Side-chain swaps in a minibinder against a TNase-like protein

The target is a TNase-like domain-containing protein from a Rhodospirillaceae bacterium.

Target sequence: MLIKSLKRLTGLTFIVIQALTLNFISPSGTLASPPKQLKAIFNVLDGGTLLLNGQSFKISDISVPGAKQKCKKGSLPWLCGAAAKKFLQQLVAEKTLKCALYGANNVKCFLNGRDLAVSLITAGWAIPITKKKEYKKAEHKARVNKVGLWAHIKD

Starting binder sequence: SSLYNDDEDDDLPPNSEPYRRRTLRNLYADAFSGMSPEKARKFAADNAEGISPLAREVMLEELERALAQ

Co-folded model of the target and the binder:
């Protein structure tokens, strides 16, 4: 039995196998990374800010009333910030959101395949800060339907 | 959604009552989706103050549909 010859053949076989596996090592990190994906049930801090594990995430492309903000109905104040917060809180409670993270803490989230920002704008609780056609159309629908922030505004 | 769901379709005049009602129906049906009956009733009660009479009517109609599921 040629143990020395078997060791050489075993060594060559292992080298060939290792070389073949190494041939499929692709350079990684030369491509732009996709946005981080978050799939979770969130809590809320205000009508446009989500909370997960102590970290806050701002819903991109919208402006919302602050959590303690008051609006006016004629001369009478009303708690529009608290109302917007409650709407978002109830909308997302116990429901899984799929979110893409952009920058430090900005997210674009989907609920049941629908853009959460579009849902908030259509409900009248957010104002779009972009010129996207879908967002402008959602705002127009909210204004015409007199919902959310638009409920007390004369045409 | 059905094969004949016409969300975002321009077949209705903008600002018409049928267009407004379809928009509101889709909004509240989506919101009630996945809610327990208890949570759906609480959502409707809590959100009635921040909407127009038409929106309130449509929201209550969609609540009834959700509860009948």
């Amino acid at each position: 039995m040629l143990i020395k010859s078997l060791k050489r053949l075993t060594g060559l076989t292992f080298i060939v196998i290792q070389a073949l596996t190494l041939n499929f090592i692709s350079p990684s990190g030369t491509l732009a990374s996709p946005p981080k994906q978050l799939k979770a049930i969130f809590n809320v801090l205000d009508g446009g800010t989500l909370l997960l594990n102590g970290q806050s995430f701002k819903i991109s492309d919208i402006s919302v009333p602050g959590a303690k903000q008051k609006c006016k109905k004629g001369s009478l104040p009303w708690l529009c910030g608290a109302a917007a917060k409650k709407f978002l809180q109830q909308l997302v409670a116990e429901k899984t959101l799929k979110c893409a993270l952009y920058g430090a803490n900005n997210v674009k989230c989907f609920l049941n395949g629908r853009d959460l920002a579009v849902s908030l704008i259509t409900a009248g609780w957010a104002i779009p800060i972009t010129k996207k056609k879908e967002y402008k159309k959602a705002e127009h629908k909210a204004r015409v339907n007199k919902v959310g922030l638009w409920a007390h505004i004369k045409d | 959604s059905s094969l004949y769901n016409d969300d975002e379709d321009d077949d209705l005049p903008p600002n018409s009552e049928p267009y407004r009602r379809r928009t509101l129906r889709n909004l509240y049906a989506d919101a009630f989706s996945g809610m327990s009956p208890e949570k759906a009733r609480k959502f409707a009660a809590d959100n009635a103050e921040g909407i127009s009479p038409l929106a309130r009517e449509v929201m209550l109609e969609e609540l009834e549909r959700a509860l009948a599921q």

All structures and binding outcomes described here are computational predictions, and none has been measured.

The first mutant changes D to L at position 30, in the binder's first helix, and K to R at position 39, in its second. The old residues form salt bridges with target R114 and E94, respectively. If these swaps are introduced, binding is predicted to improve, and the mutant becomes the current lead. L30 lies against target L111, N112 and R114, with a backbone hydrogen bond to K95, while R39 keeps the bridge to target E94. Broader nonpolar contact may repay the lost charge pair, although neither swap is tested alone.

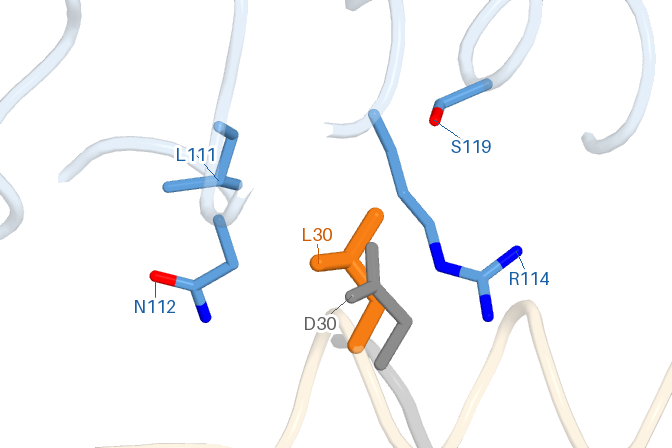
D to L at position 30, with the old side chain gray, the new one orange, and target L111, N112, R114 and S119 blue. Only one of the repeated predictions is pictured each time, with dashes for its possible hydrogen bonds; the text goes by what most predictions agree on, which may be fewer bonds.

The next mutant pairs N to V at position 26 with L to I at position 30. N26 only grazes target R114, whereas L30 covers the patch around target L111. In terms of binding, the pair presumably makes the binder far inferior to the current lead. No reliable bound structure emerges, so contacts cannot explain the loss. Both new residues branch at the beta carbon, which generally suits helices poorly, but either could be responsible.

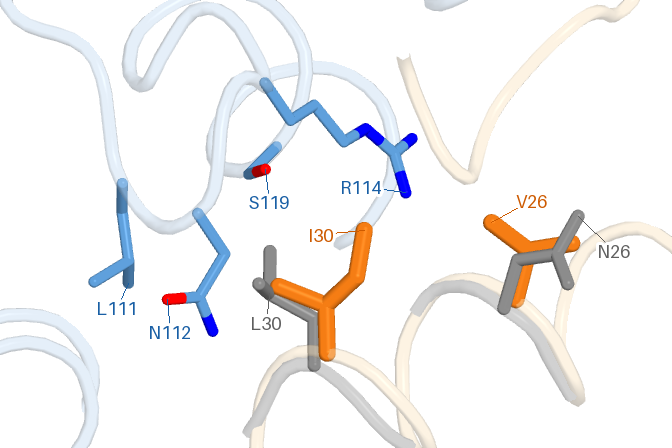
L to I at position 30 and N to V at position 26, with target L111, N112, R114 and S119.

Another mutant combines N to L at position 26 with L to R at position 54, in the third helix. The old residues make only glancing contact, with target R114 and N145 respectively. The bottom line is much poorer predicted binding. The binder cannot be placed on the target with confidence. Since neither old residue contributes much to the interface, the damage may lie in the binder's own fold.

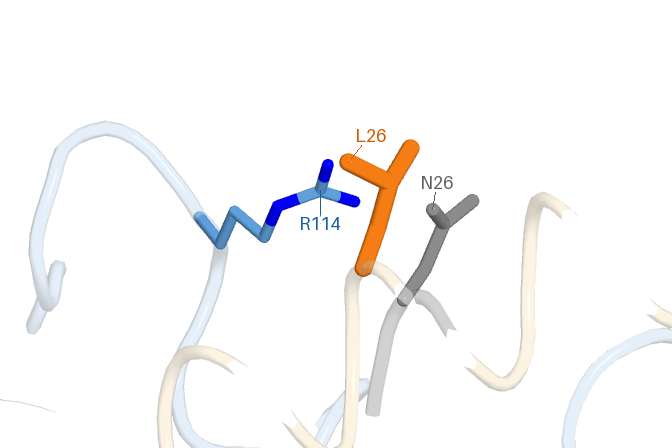
N to L at position 26 near target R114, with the mutant overlaid on the current lead's pose.

L to V at position 24 comes with R to F at position 39. L24 rests on target N145, and R39 pairs with target E94. Incorporating both is expected to reduce affinity sharply. V24 still reaches target N145, while F39 trades the salt bridge for contact with target Q90 and A93. Losing the charge pair or shortening the helical leucine could be costly, and a new bridge from binder D46 to target K86 evidently does not compensate.

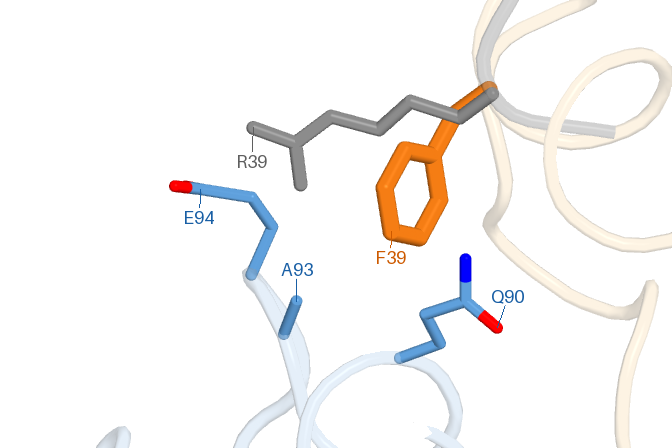
R to F at position 39, with target Q90, A93 and E94.

The fifth mutant carries N to F at position 26 and I to V at position 51. N26 sits at the edge of target R114, and the loop residue I51 brushes target K146, V147 and A151. Modelled against the target, it shows a large loss in affinity. F26 finds no stable partner, V51 slips away from target V147, and binder L30 loses target N112. Each hydrophobic replacement of N26 has accompanied a large loss, which suggests a preference for polarity there, though a second swap is always present.

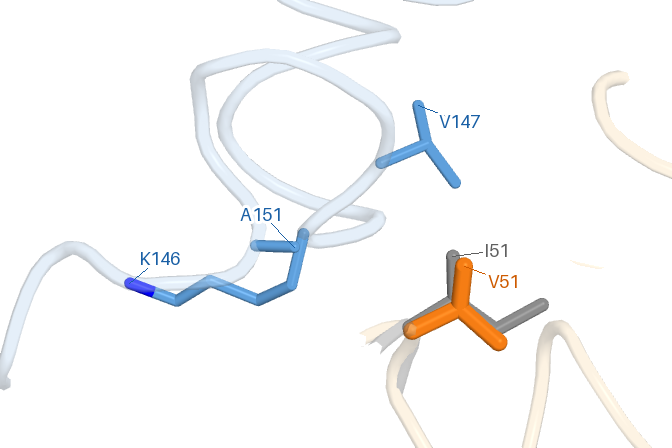
I to V at position 51, with target K146, V147 and A151.

Next come L to H at position 27 and K to R at position 42. L27, in the first helix, sits against target A123, while K42, in the second, just reaches target Q90. On the predictions, this pair is a loser for binding by a wide margin. There is no dependable complex to inspect, but polar histidine is plausibly a poor match for the alanine surface that leucine covers.

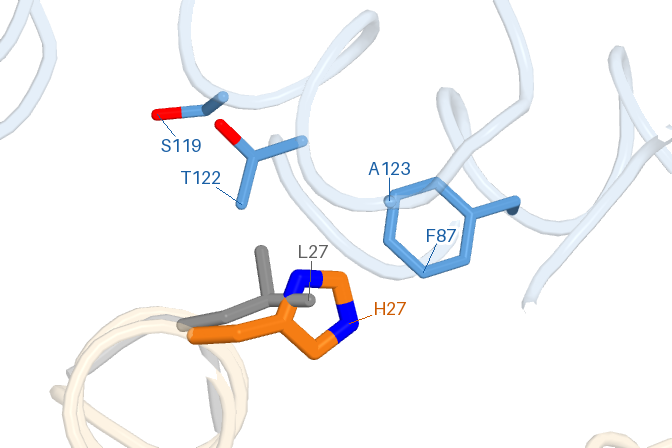
L to H at position 27, overlaid on the current lead's pose, with target F87, S119, T122 and A123.

Two loop swaps follow, D to E at position 7 and G to F at position 50. D7 has no consistent target contact, and G50 only skims target K146, A151 and H152. With these swaps introduced, binding is predicted to improve, and both join the current lead. E7 remains unengaged, but F50 settles against target W78, A83 and W125 and makes a backbone hydrogen bond with target G148. Binder N47 loses its hydrogen bond to target Q90. The likeliest source of the gain is that position 50 now covers a tryptophan-rich surface beyond the reach of glycine, although that swap is not isolated.

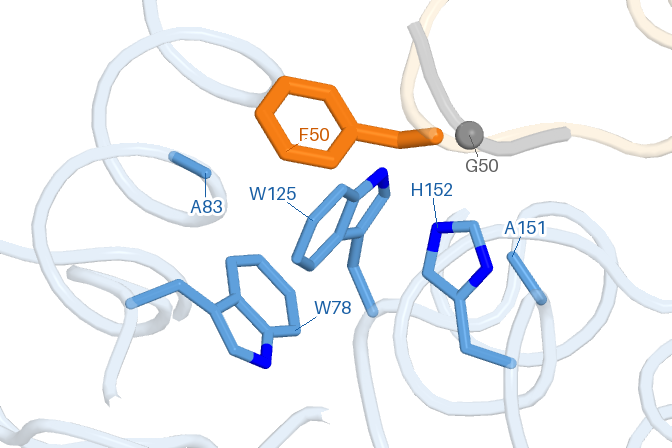
G to F at position 50, with target W78, A83, W125, A151 and H152.

The eighth mutant makes M to Y at position 35 and A to L at position 55. M35, in a loop, lightly contacts target Q90 and K95, as A55, in the third helix, does target N145 and V147. For binding, the result is presumably far inferior to the current lead. The binder's placement becomes uncertain, leaving no contacts to interpret. Both swaps add bulk, so crowding is one possible cause.

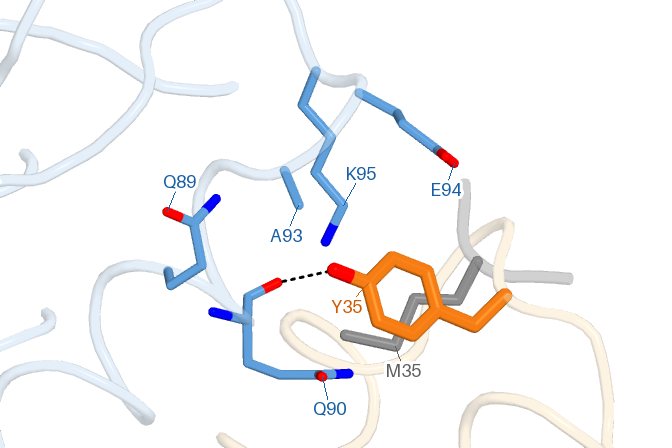
M to Y at position 35, with target Q89, Q90, A93, E94 and K95.

M to T at position 35 is then paired with F to Y at position 50. M35 borders target Q90 and K95, and F50 covers target W78, A83 and W125. The upshot is that predicted binding is essentially unaffected, and the current lead stands. T35 gains a hydrogen bond to target K95, and Y50 reproduces the contacts of phenylalanine, suggesting that the site accommodates a hydroxyl without needing one.

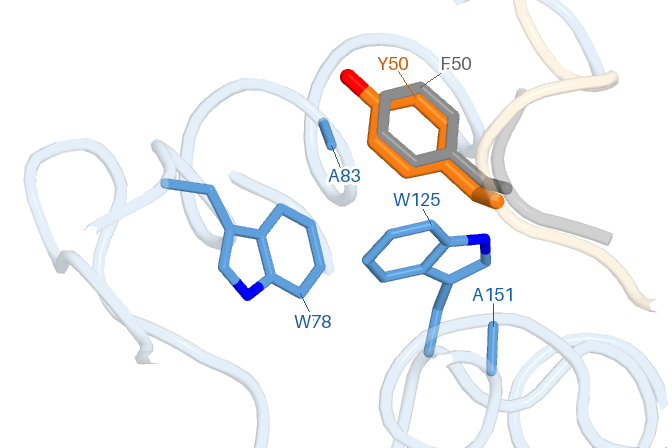
F to Y at position 50, with target W78, A83, W125 and A151.

The following mutant has D to Q at position 6 and R to K at position 39. D6 grazes target K133 and K137, while R39 now lies along target E94, forms a salt bridge with it and hydrogen-bonds to the backbone of target A93. Incorporating the pair is not expected to alter affinity appreciably, and neither swap is kept. Q6 has no lasting contact, and K39 retains only the salt bridge. Positive charge therefore seems to matter more here than the extra contacts of arginine.

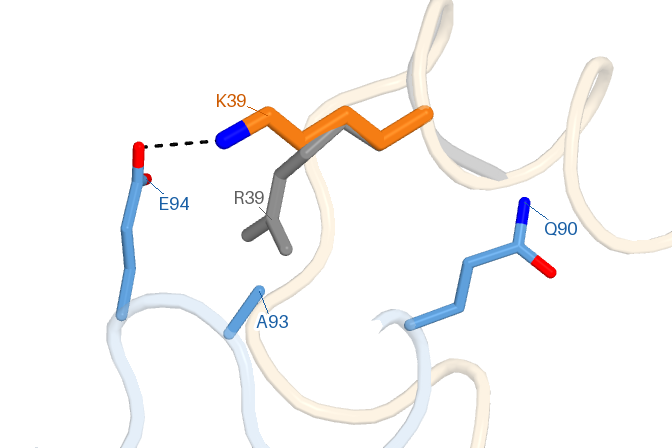
R to K at position 39, with target Q90, A93 and E94.

L to I at position 27 is tried with F to W at position 43. L27 rests on target T122 and A123, and F43, in the second helix, on target F87 and Q90. Evaluated against the target, this mutant shows a large loss in computed affinity. Both new residues keep the same partners, and binder D46 gains a salt bridge with target K86, so the contacts do not explain the result. One or both sites may be sensitive to side-chain shape.

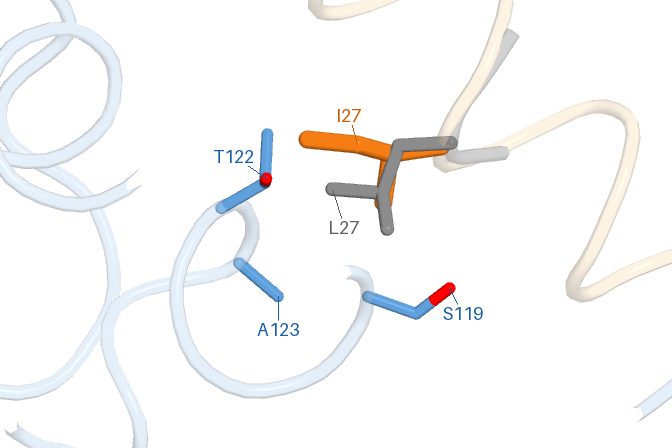
L to I at position 27, with target S119, T122 and A123.

The twelfth mutant introduces E to R at position 8 and L to V at position 30. E8, in the N-terminal loop, forms a salt bridge with target K137, and L30 spans target L111, N112 and R114. The pair can be called neutral for predicted binding and is not adopted. R8 disengages, V30 keeps only target R114, and binder L27 picks up target S119. The loop's salt bridge appears dispensable, and the tolerance of valine argues against blaming the earlier isoleucine mutant's loss simply on branching at position 30.

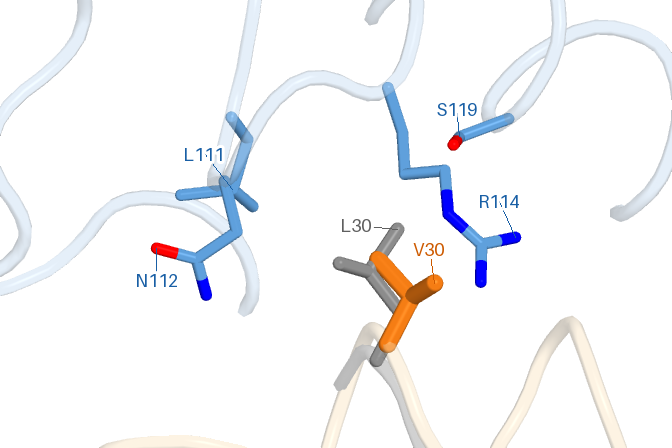
L to V at position 30, with target L111, N112, R114 and S119.

Y to Q at position 4 accompanies D to T at position 46. Y4 has no regular partner, whereas D46 leans on target K86 and hydrogen-bonds to target Q90. If these swaps are made, modelled binding stays about the same, so the current lead is retained. Q4 is likewise free, and T46 lies against both target residues without the hydrogen bond, implying that modest packing is enough here.

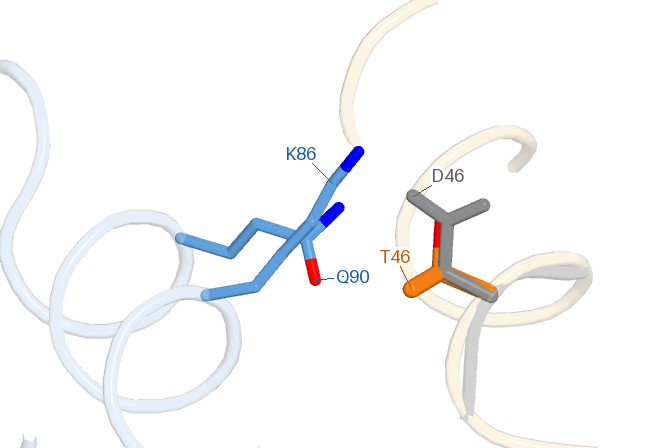
D to T at position 46, with target K86 and Q90.

A further mutant has E to F at position 8 and Y to M at position 19. E8 pairs with target K137, and Y19, in the first helix, lies against target K141. In binding terms, it is presumably on par with the current lead, which stays in place. Neither new residue holds a steady contact, so these interactions with flexible target lysines probably contribute little.

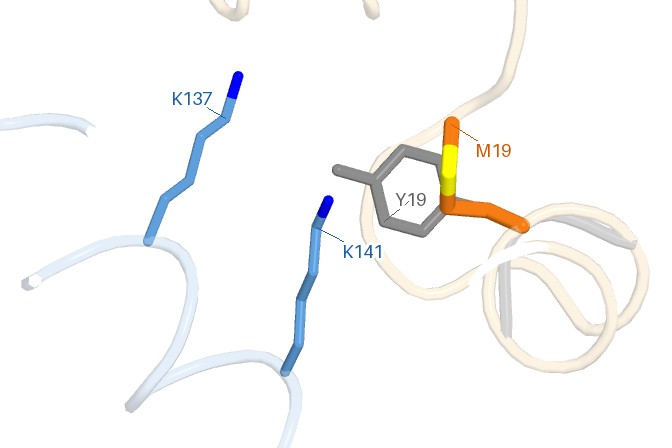
Y to M at position 19, with target K137 and K141.

N to S at position 26 is combined with E to K at position 49. The old residues only just meet target R114 and H152, respectively. On balance, predicted binding is unaffected, and the swaps are not carried forward. S26 hydrogen-bonds to target R114, while K49 remains marginal. The tolerance of serine fits the inference that position 26 prefers a small polar side chain.

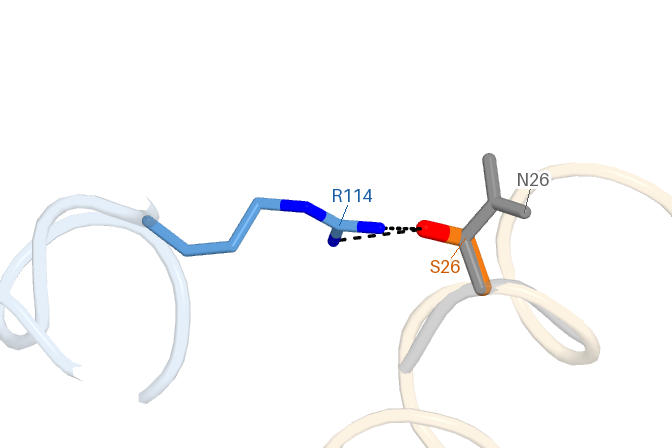
N to S at position 26, with target R114.

The sixteenth mutant joins E to I at position 49 with F to N at position 50. E49 brushes target H152, and F50 occupies the surface formed by target W78, A83 and W125. Incorporating both is predicted to leave affinity about where it is, and the current lead is unchanged. N50 loses target A83 but keeps both tryptophans and the backbone bond to target G148. N50 and the backbone of I49 hydrogen-bond to target H152, and binder N47 regains its bond to target Q90. These polar contacts may offset the missing ring, so position 50 apparently need not be aromatic.

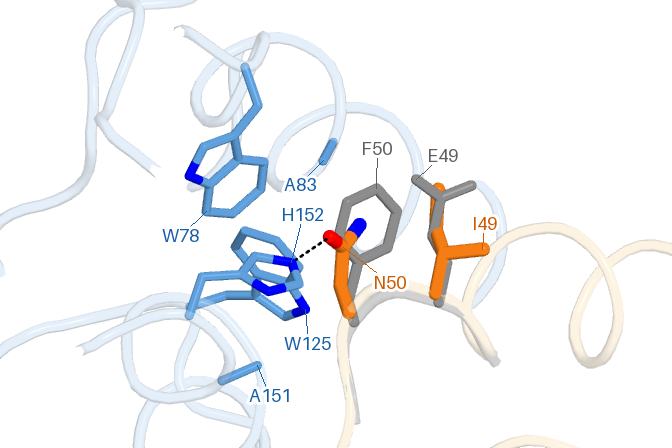
F to N at position 50 and E to I at position 49, with target W78, A83, W125, A151 and H152.

The best design overall is the seventh mutant, which carries D to E at position 7, D to L at position 30, K to R at position 39 and G to F at position 50. Its interface is modelled with confidence, and its predicted binding is far better than that of the starting design.

Final binder sequence: SSLYNDEEDDDLPPNSEPYRRRTLRNLYALAFSGMSPERARKFAADNAEFISPLAREVMLEELERALAQ

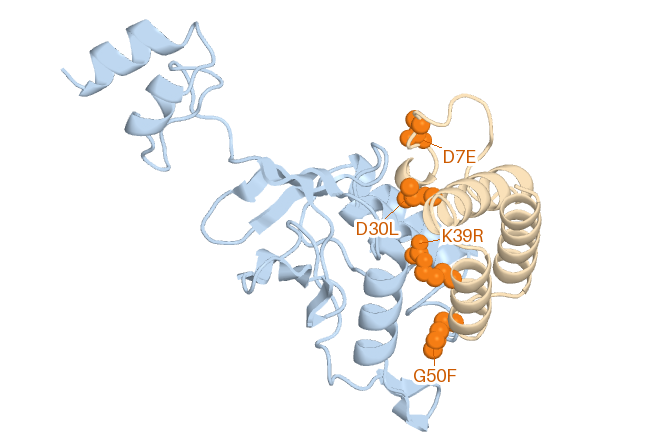
The final complex, with the target pale blue, the binder pale orange, and side chains that differ from the start as orange spheres.

The predictions favor a binder whose first helix sets L24 against target N145, L27 against target T122 and A123, and a nonpolar residue at position 30, leucine or valine, beside target R114. In the second helix they favor F43 against target F87 and Q90, and arginine or lysine at position 39 opposite target E94. Position 50 is best served by a side chain that reaches target W78 and W125, as phenylalanine, tyrosine and asparagine all do. Binder R20 and S52 add hydrogen bonds along target V144 to K146, though their importance is untested.

The sampled N-terminal positions, along with positions 19, 46 and 49, appear permissive. The predictions disfavor hydrophobic residues at position 26, reshaping L24, L27, F43 or I51, losing the positive charge at position 39, and adding bulk at positions 35, 54 or 55. Because every mutant carries two swaps, each of these preferences remains an inference from paired changes.